# Side-chain replacements in a minibinder against a Janthinobacterium Mrr domain protein

The target was a restriction endonuclease type IV Mrr domain-containing protein from Janthinobacterium, possibly a single domain of it.

Target sequence: MLVRCASQLFNAIRMRRLPEHRRRVGQSRAVLRAVRQFEGEGYAARCLAYLRSVDPLVFEEVVLSALEDAGLMVLRNQRYSGDGGIDGKVWLPGQGWYAVQSKRYGGHVNHHHVAAFGEAIRHLGFGAGLFLHTGRSGAAVYTHLTKSKVVLVSGASLVRLVLGRRAGEEGWS

Starting 80-residue binder: MLSDKEIFKKQKNRLKTALKKYKDEEKRLKKQIKEAKSKKEKRKIEERYKGIKFLRLFTELALDGFKADSKEDEEAIKKS

In silico complex, binder last:
């Protein structure tokens, strides 16, 4: 019996069938495990810094994986886009699908990215959307949201989502 | 026409109002779950409750951002 040869063929076929997308989803889980192990004073700031350092496409999956861990049904968009694309969507029971997009920033959010997301979700027929980012929103971005149902989740709030329930903090569920 | 600052404050207040509404609806749905007469009715109410809990949570996350942004703007004004 050629069990070893069959196993090698299975692995080769499986590796060829694993899309780049699925690998990044797996990497997002490793990122979540790593940041959830942070301890001591300043763990939230270290989490945010770590998230800013990961591959941008892995970061998009980290956010979707965190939403999934929070108990939401997540559908991931396997096509990656650089210009205001939708990363995926989440199902809110009784409310419908929310579009999801996330971006990394070291400073203030690029309000053009938020505006483009607002237009994209309206054009695509979404009733609402989540824009999640590692930066600061600033007051100016909200002028672009008056005609769209975009919920902004900024750096500190994103860390709360990513870390989930911690000792002395409220969780999702 | 409203200034950026007035729009920001209006959006923040809308989120505060929504938060109270969602918290009240959560309490109402919790009571309805306790009083449900069948497994089917209970599951239906639990699904709505789950959705309202996520809306409350998203609203809280958004409001945390408004608080941070407001403090930064106030600090910048003081220094100018």
């Amino acid at each position: 019996m050629l069990v070893r040869c069959a196993s090698q063929l299975f692995n080769a076929i499986r590796m060829r069938r694993l899309p780049e997308h699925r690998r990044r989803v797996g990497q997002s889980r490793a990122v979540l495990r790593a940041v959830r192990q942070f301890e001591g004073e300043g763990y939230a700031a270290r989490c945010l810094a770590y998230l800013r350092s990961v591959d941008p496409l892995v970061f998009e999956e980290v956010v979707l994986s965190a939403l999934e861990d929070a108990g939401l049904m997540v559908l991931r968009n396997q096509r990656y886009s650089g210009d205001g694309g939708i990363d995926g969507k989440v199902w809110l029971p009784g409310q419908g699908w929310y579009a999801v997009q996330s971006k990394r920033y070291g400073g203030h959010v690029n309000h053009h990215h938020v505006a483009a997301f607002g237009e994209a979700i309206r054009h695509l027929g979404f009733g609402a959307g989540l824009f999640l980012h590692t930066g600061r929103s600033g007051a100016a971005v909200y002028t672009h949201l008056t005609k769209s149902k975009v919920v902004l989740v900024s750096g500190a709030s994103l860390v709360r989502l990513v870390l989930g329930r911690r000792a002395g903090e409220e969780g999702w569920s | 026409m409203l200034s950026d600052k007035e729009i920001f404050k209006k959006q923040k207040n809308r989120l505060k109002t929504a938060l109270k509404k969602y918290k009240d609806e959560e309490k109402r749905l919790k009571k309805q779950i306790k009083e449900a007469k069948s497994k089917k009715e209970k599951r239906k109410i639990e699904e709505r409750y789950k959705g309202i809990k996520f809306l409350r949570l998203f609203t809280e996350l958004a409001l945390d951002g408004f608080k941070a942004d407001s403090k930064e703007d106030e600090e910048a004004i003081k220094k100018s």

The site comprised a hydrophobic patch (target Leu72, Leu92, Tyr98, Leu130, Val153 and Trp172), a helical surface around target Tyr142, and flanking target residues Arg136 and Arg160. Binder helix 2 lay along the patch, while helix 1 met target Ala139, Tyr142 and Thr143. All structures and outcomes were computed, and none was confirmed by experiment. Each trial was compared with the parent sequence, the best design up to that point.

## Trial 1: F8Y+L57F+A62R

In a word, the prediction for F8Y+L57F+A62R was worse. In helix 1, Tyr8 kept the original phenylalanine's contacts and hydrogen-bonded to the target Ala139 backbone. In helix 2, Phe57 met target Leu161 instead of Trp172, and Arg62 pressed against target Val151, which alanine had only grazed. The binder shifted, separating its Phe58 from target Tyr98 and its Glu60 from target Arg160. The larger side chains may have displaced it, although none could be blamed individually.

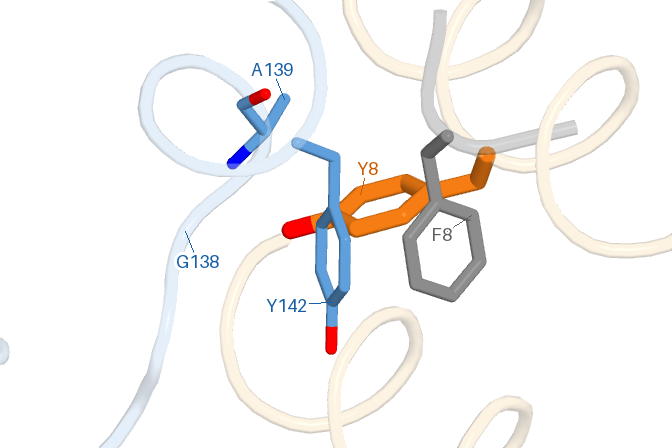
F8Y near target Gly138, Ala139 and Tyr142, with the old binder laid onto the new pose (old side chain gray, new orange, target blue). The close-ups each come from a single predicted structure, whose polar contacts are dashed; the text counts only contacts that most of the models share.

## Trial 2: K50E

K50E, in helix 2, was predicted to favor binding and was carried forward. Glutamate retained lysine's contact with target Pro93 but lost its hydrogen bond to the target Gly71 backbone. Binder Glu60 and Asp69 also lost polar interactions, so the contacts did not explain the gain.

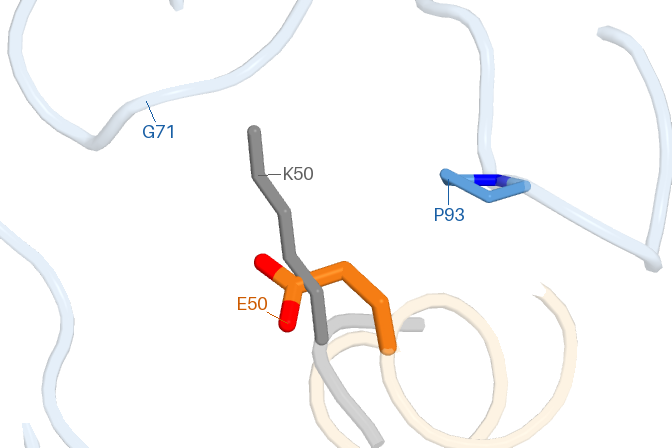
K50E beside target Gly71 and Pro93.

## Trial 3: R56N

Incorporating R56N left predicted affinity about the same, and the parent sequence was retained. Arg56 in helix 2 had hydrogen-bonded to the target Glu169 backbone, whereas the shorter asparagine made no stable contact. That bond appeared dispensable.

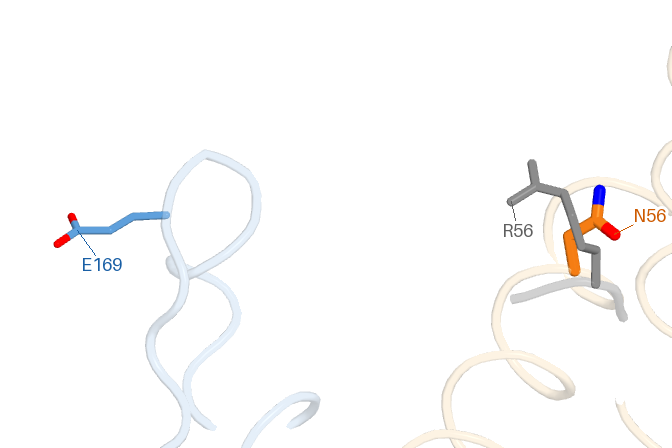
R56N and target Glu169.

## Trial 4: I7Y+G65H+F66W

Predicted affinity following I7Y+G65H+F66W was far lower. In the parent sequence, binder Ile7 had touched target Thr143, the Gly65 backbone had hydrogen-bonded to target Ser157, and Phe66 had rested on target Tyr142. The variant could not be placed reliably. Every replacement added bulk, making crowding a plausible cause.

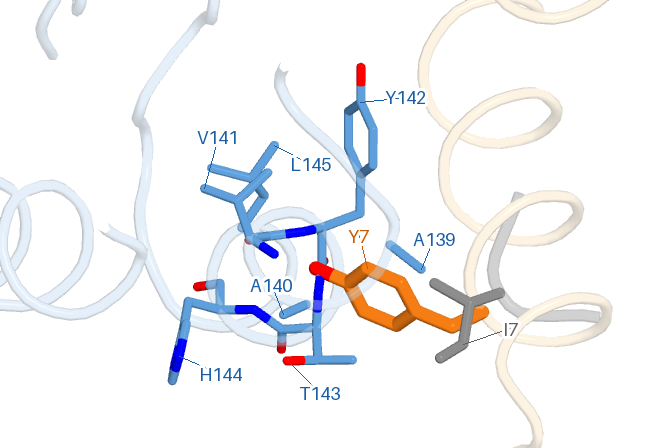
I7Y near target Ala139, Tyr142 and Thr143, with the variant laid onto the earlier pose.

## Trial 5: Y49F+L57V+F58S

Within the binder, Y49F+L57V+F58S greatly decreased predicted affinity. Tyr49 had only brushed target Glu169, but Leu57 had lain against target Gly171 and Trp172, and Phe58 had filled a pocket of target Leu67, Leu72, Leu92, Tyr98, Leu130 and Trp172. No dependable binding mode emerged. A small, polar serine would suit that pocket poorly, though its effect was not isolated.

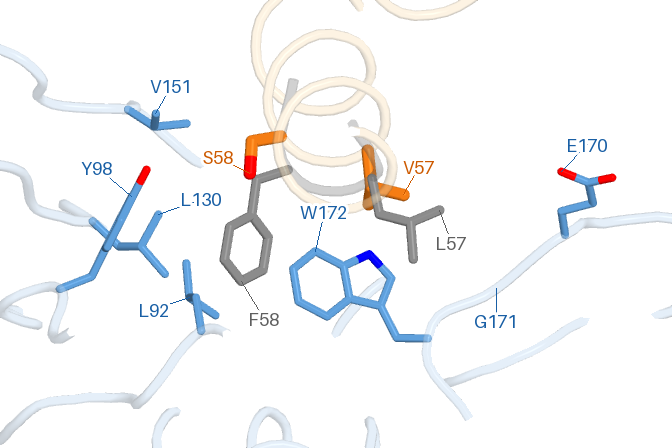
F58S and L57V near target Leu92, Tyr98, Leu130 and Trp172.

## Trial 6: L61I

With L61I applied, predicted binding was sharply reduced, and the binder's position became uncertain. Leu61 in helix 2 had nestled against target Val153, Ser157 and Trp172, with a backbone hydrogen bond to Ser157. Isoleucine is equally large but branches nearer the backbone, suggesting that shape mattered here as well as hydrophobicity.

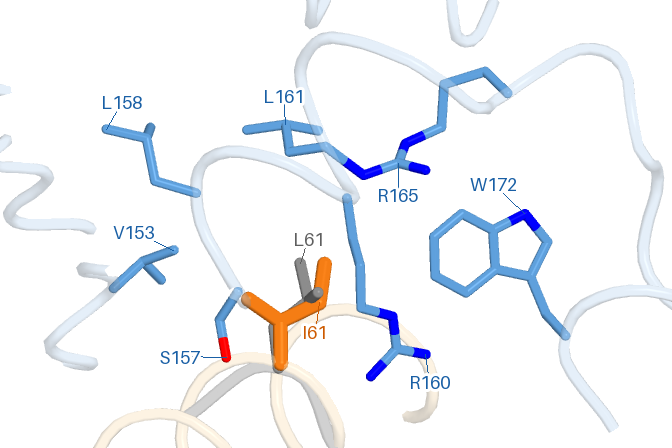
L61I among target Val153, Ser157 and Trp172.

## Trial 7: D64N

The computed verdict on D64N was worse. Asp64 in helix 2 had formed a salt bridge with target Arg160, whereas the similarly sized but neutral asparagine only skimmed target Ser157 and Arg160. The negative charge was probably what counted.

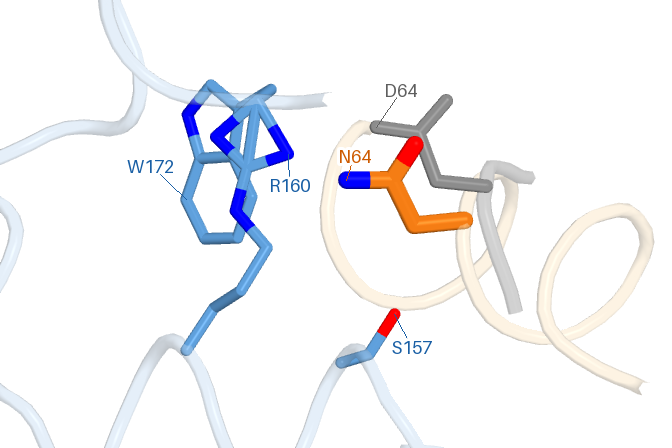
D64N beside target Ser157 and Arg160.

## Trial 8: G51N+D69K

G51N+D69K, both in helix 2, strongly disfavored binding in the prediction and yielded no credible complex. Gly51 had sat lightly against target Leu92, Pro93 and Gln95, and Asp69 against target Ser137, Tyr142 and Ser154. Either a side chain in glycine's place or a positive charge near target Arg136 could have been responsible.

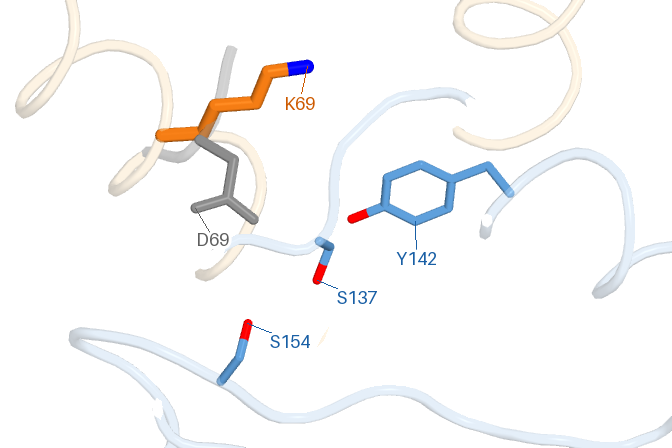
D69K near target Ser137, Tyr142 and Ser154, with the variant laid onto the earlier pose.

## Trial 9: E47F+G51Q+F58Y

Incorporating E47F+G51Q+F58Y reduced predicted affinity. Phe47 lost glutamate's glancing contact with target Pro93 and Gly94, while Gln51 settled onto Pro93. Tyr58 kept target Leu92, Tyr98 and Leu130 but lost Leu67, Leu72 and Trp172. The binder moved, and its Asp4 gained a hydrogen bond to target Thr146. A hydroxyl may have been unwelcome in the nonpolar pocket, but the replacements were not separated.

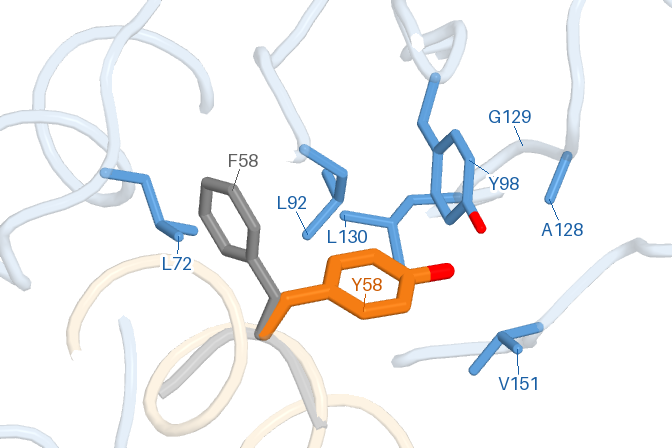
F58Y near target Leu92, Tyr98 and Leu130, with the old binder laid onto the new pose.

## Trial 10: F58M

Predicted affinity following F58M was much lower, with no trustworthy placement of the binder. Methionine, though hydrophobic, is flexible and lacks the flat ring that had spanned the pocket from target Leu92 to Trp172. This parent sequence appeared to depend on that ring.

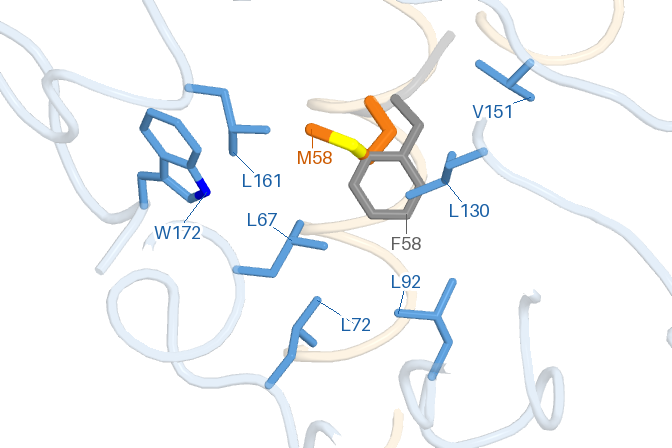
F58M among target Leu67, Leu92, Leu130 and Trp172.

## Trial 11: F58I

The F58I change greatly decreased the binder's predicted affinity, and its position was again unresolved. The shorter, branched isoleucine presumably filled too little of the hydrophobic pocket to anchor helix 2 in this background.

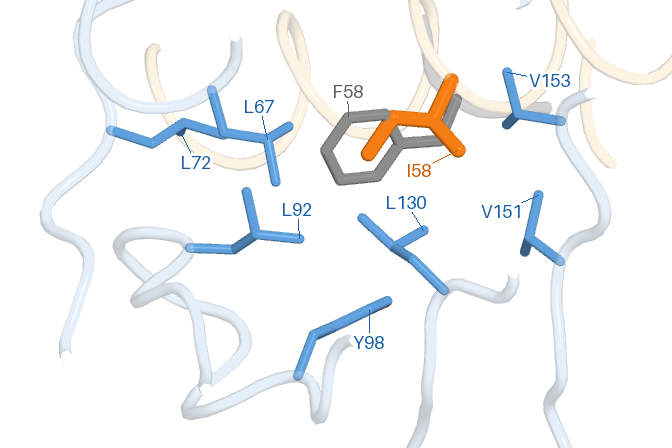
F58I among target Leu67, Leu92, Tyr98 and Leu130.

## Trial 12: I7L

With I7L applied, binding was predicted to weaken. Leucine touched target Thr143 from helix 1 just as isoleucine had, and binder Phe54 and Asp69 gained contacts with target Pro93 and Arg136, respectively. The contacts left the decline unexplained.

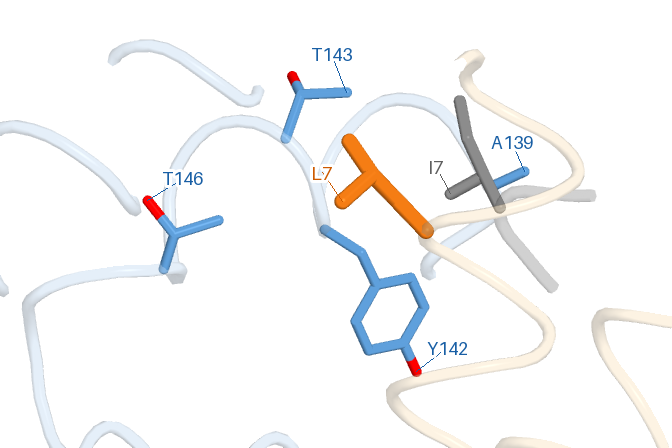
I7L near target Ala139, Tyr142, Thr143 and Thr146.

## Trial 13: E50M+F58I+G65T

In short, E50M+F58I+G65T was predicted to be far better, and it became the parent sequence. Met50 gave up target Pro93 and only grazed Leu72, while Ile58 retained just the Leu130 and Trp172 side of the target pocket. Where Gly65 had offered a backbone hydrogen bond to target Ser157, Thr65 fitted against target Leu152, Val153 and Ser154 and hydrogen-bonded to the Ser154 backbone. Binder Leu61 also reached target Leu161.

Because F58I alone had been strongly unfavorable, the accompanying replacements apparently more than compensated. The contacts pointed toward Thr65, a compact residue offering both a methyl and a hydroxyl group, but it was never tested apart from Met50.

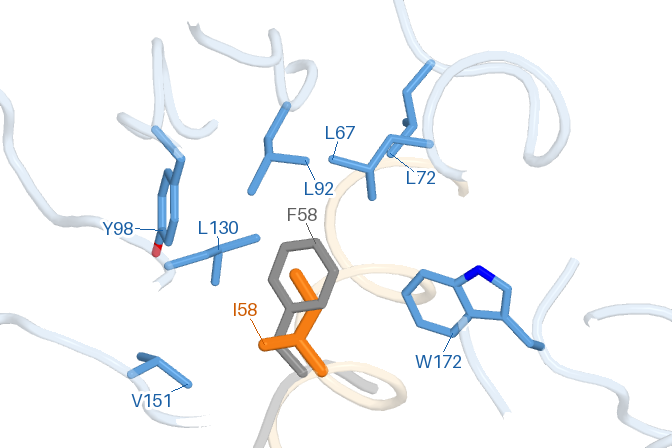
F58I near target Leu92, Tyr98, Leu130 and Trp172.

## Trial 14: A62V

A62V, in helix 2, heavily disfavored predicted binding, leaving no convincing complex. Ala62 had made only light contact with target Val151, Leu152 and Val153. Together with the decline of the Arg62-containing variant, this suggested little spare room against that strand.

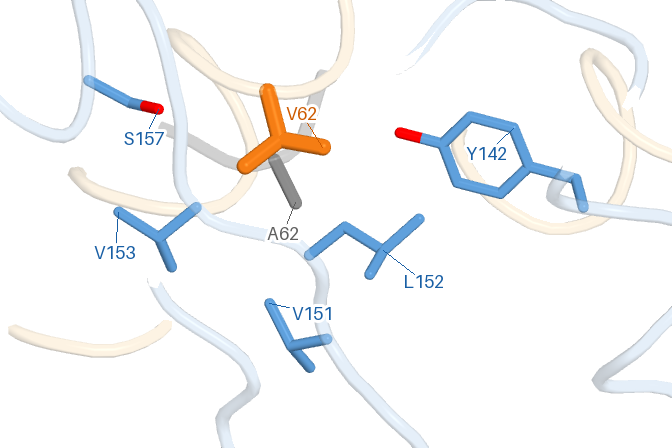
A62V facing target Val151, Leu152 and Val153.

## Trial 15: I58F+F66A

Incorporating I58F+F66A raised predicted affinity, and both replacements were kept. The restored Phe58 regained target Leu67, Leu92 and Tyr98, while Ala66 still touched target Tyr142 despite losing the ring. In helix 1, Asp4 and Arg14 gained contacts with target Ala139 and Thr146, respectively. Fuller pocket filling and a closer approach of helix 1 were both plausible explanations, and neither replacement could be credited alone.

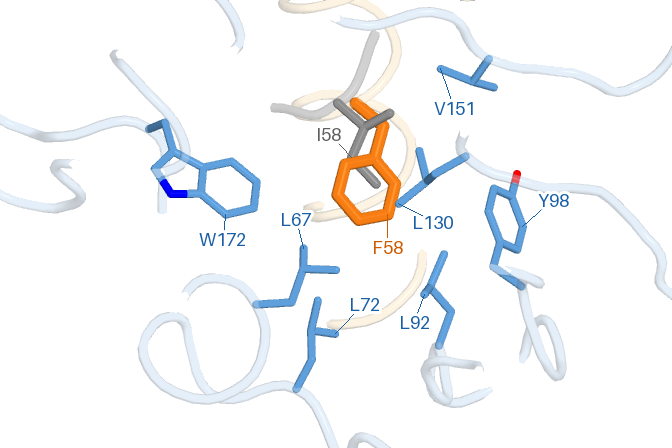
I58F among target Leu67, Leu92, Tyr98, Leu130 and Trp172.

## Final design

The best design carried K50M+G65T+F66A relative to the start. Its interface was confidently modelled, and it was predicted to bind far better than the starting binder.

Final sequence: MLSDKEIFKKQKNRLKTALKKYKDEEKRLKKQIKEAKSKKEKRKIEERYMGIKFLRLFTELALDTAKADSKEDEEAIKKS

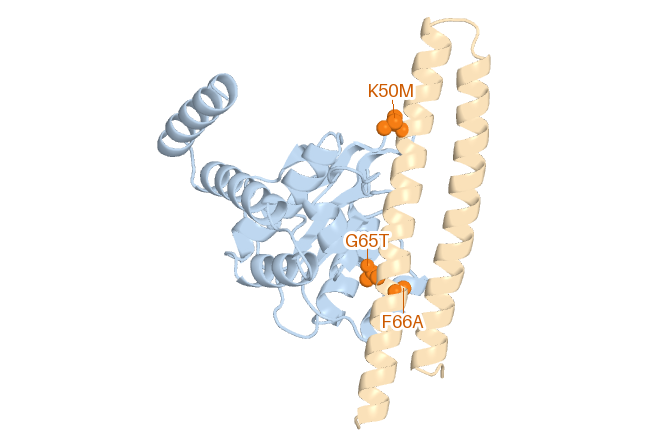
The final complex, with the target pale blue, the binder pale orange and side chains differing from the start as orange spheres.

## What the predictions favored

The predictions favored a hydrophobic face on binder helix 2, with Phe58 in the target pocket around Leu92, Tyr98 and Leu130, and Leu61 against target Val153 and Trp172. Binder Phe54, Leu55 and Leu57 surrounded this core. A small alanine suited position 62, and an acidic side chain suited position 64, opposite target Arg160. Thr65, against the target Leu152 to Ser154 segment, was the likeliest added anchor, although it arrived with Met50. Near target Tyr142, the best design kept binder Ile7 and Phe8 and needed only alanine at 66.

The predictions argued against branching near the backbone at binder position 61, extra bulk at 62, loss of charge at 64 and leucine at 7. Replacing Phe58 was tolerated only alongside Met50 and Thr65. Large rings at 65 and 66 and lysine at 69 were also suspect, but were tested only in combinations.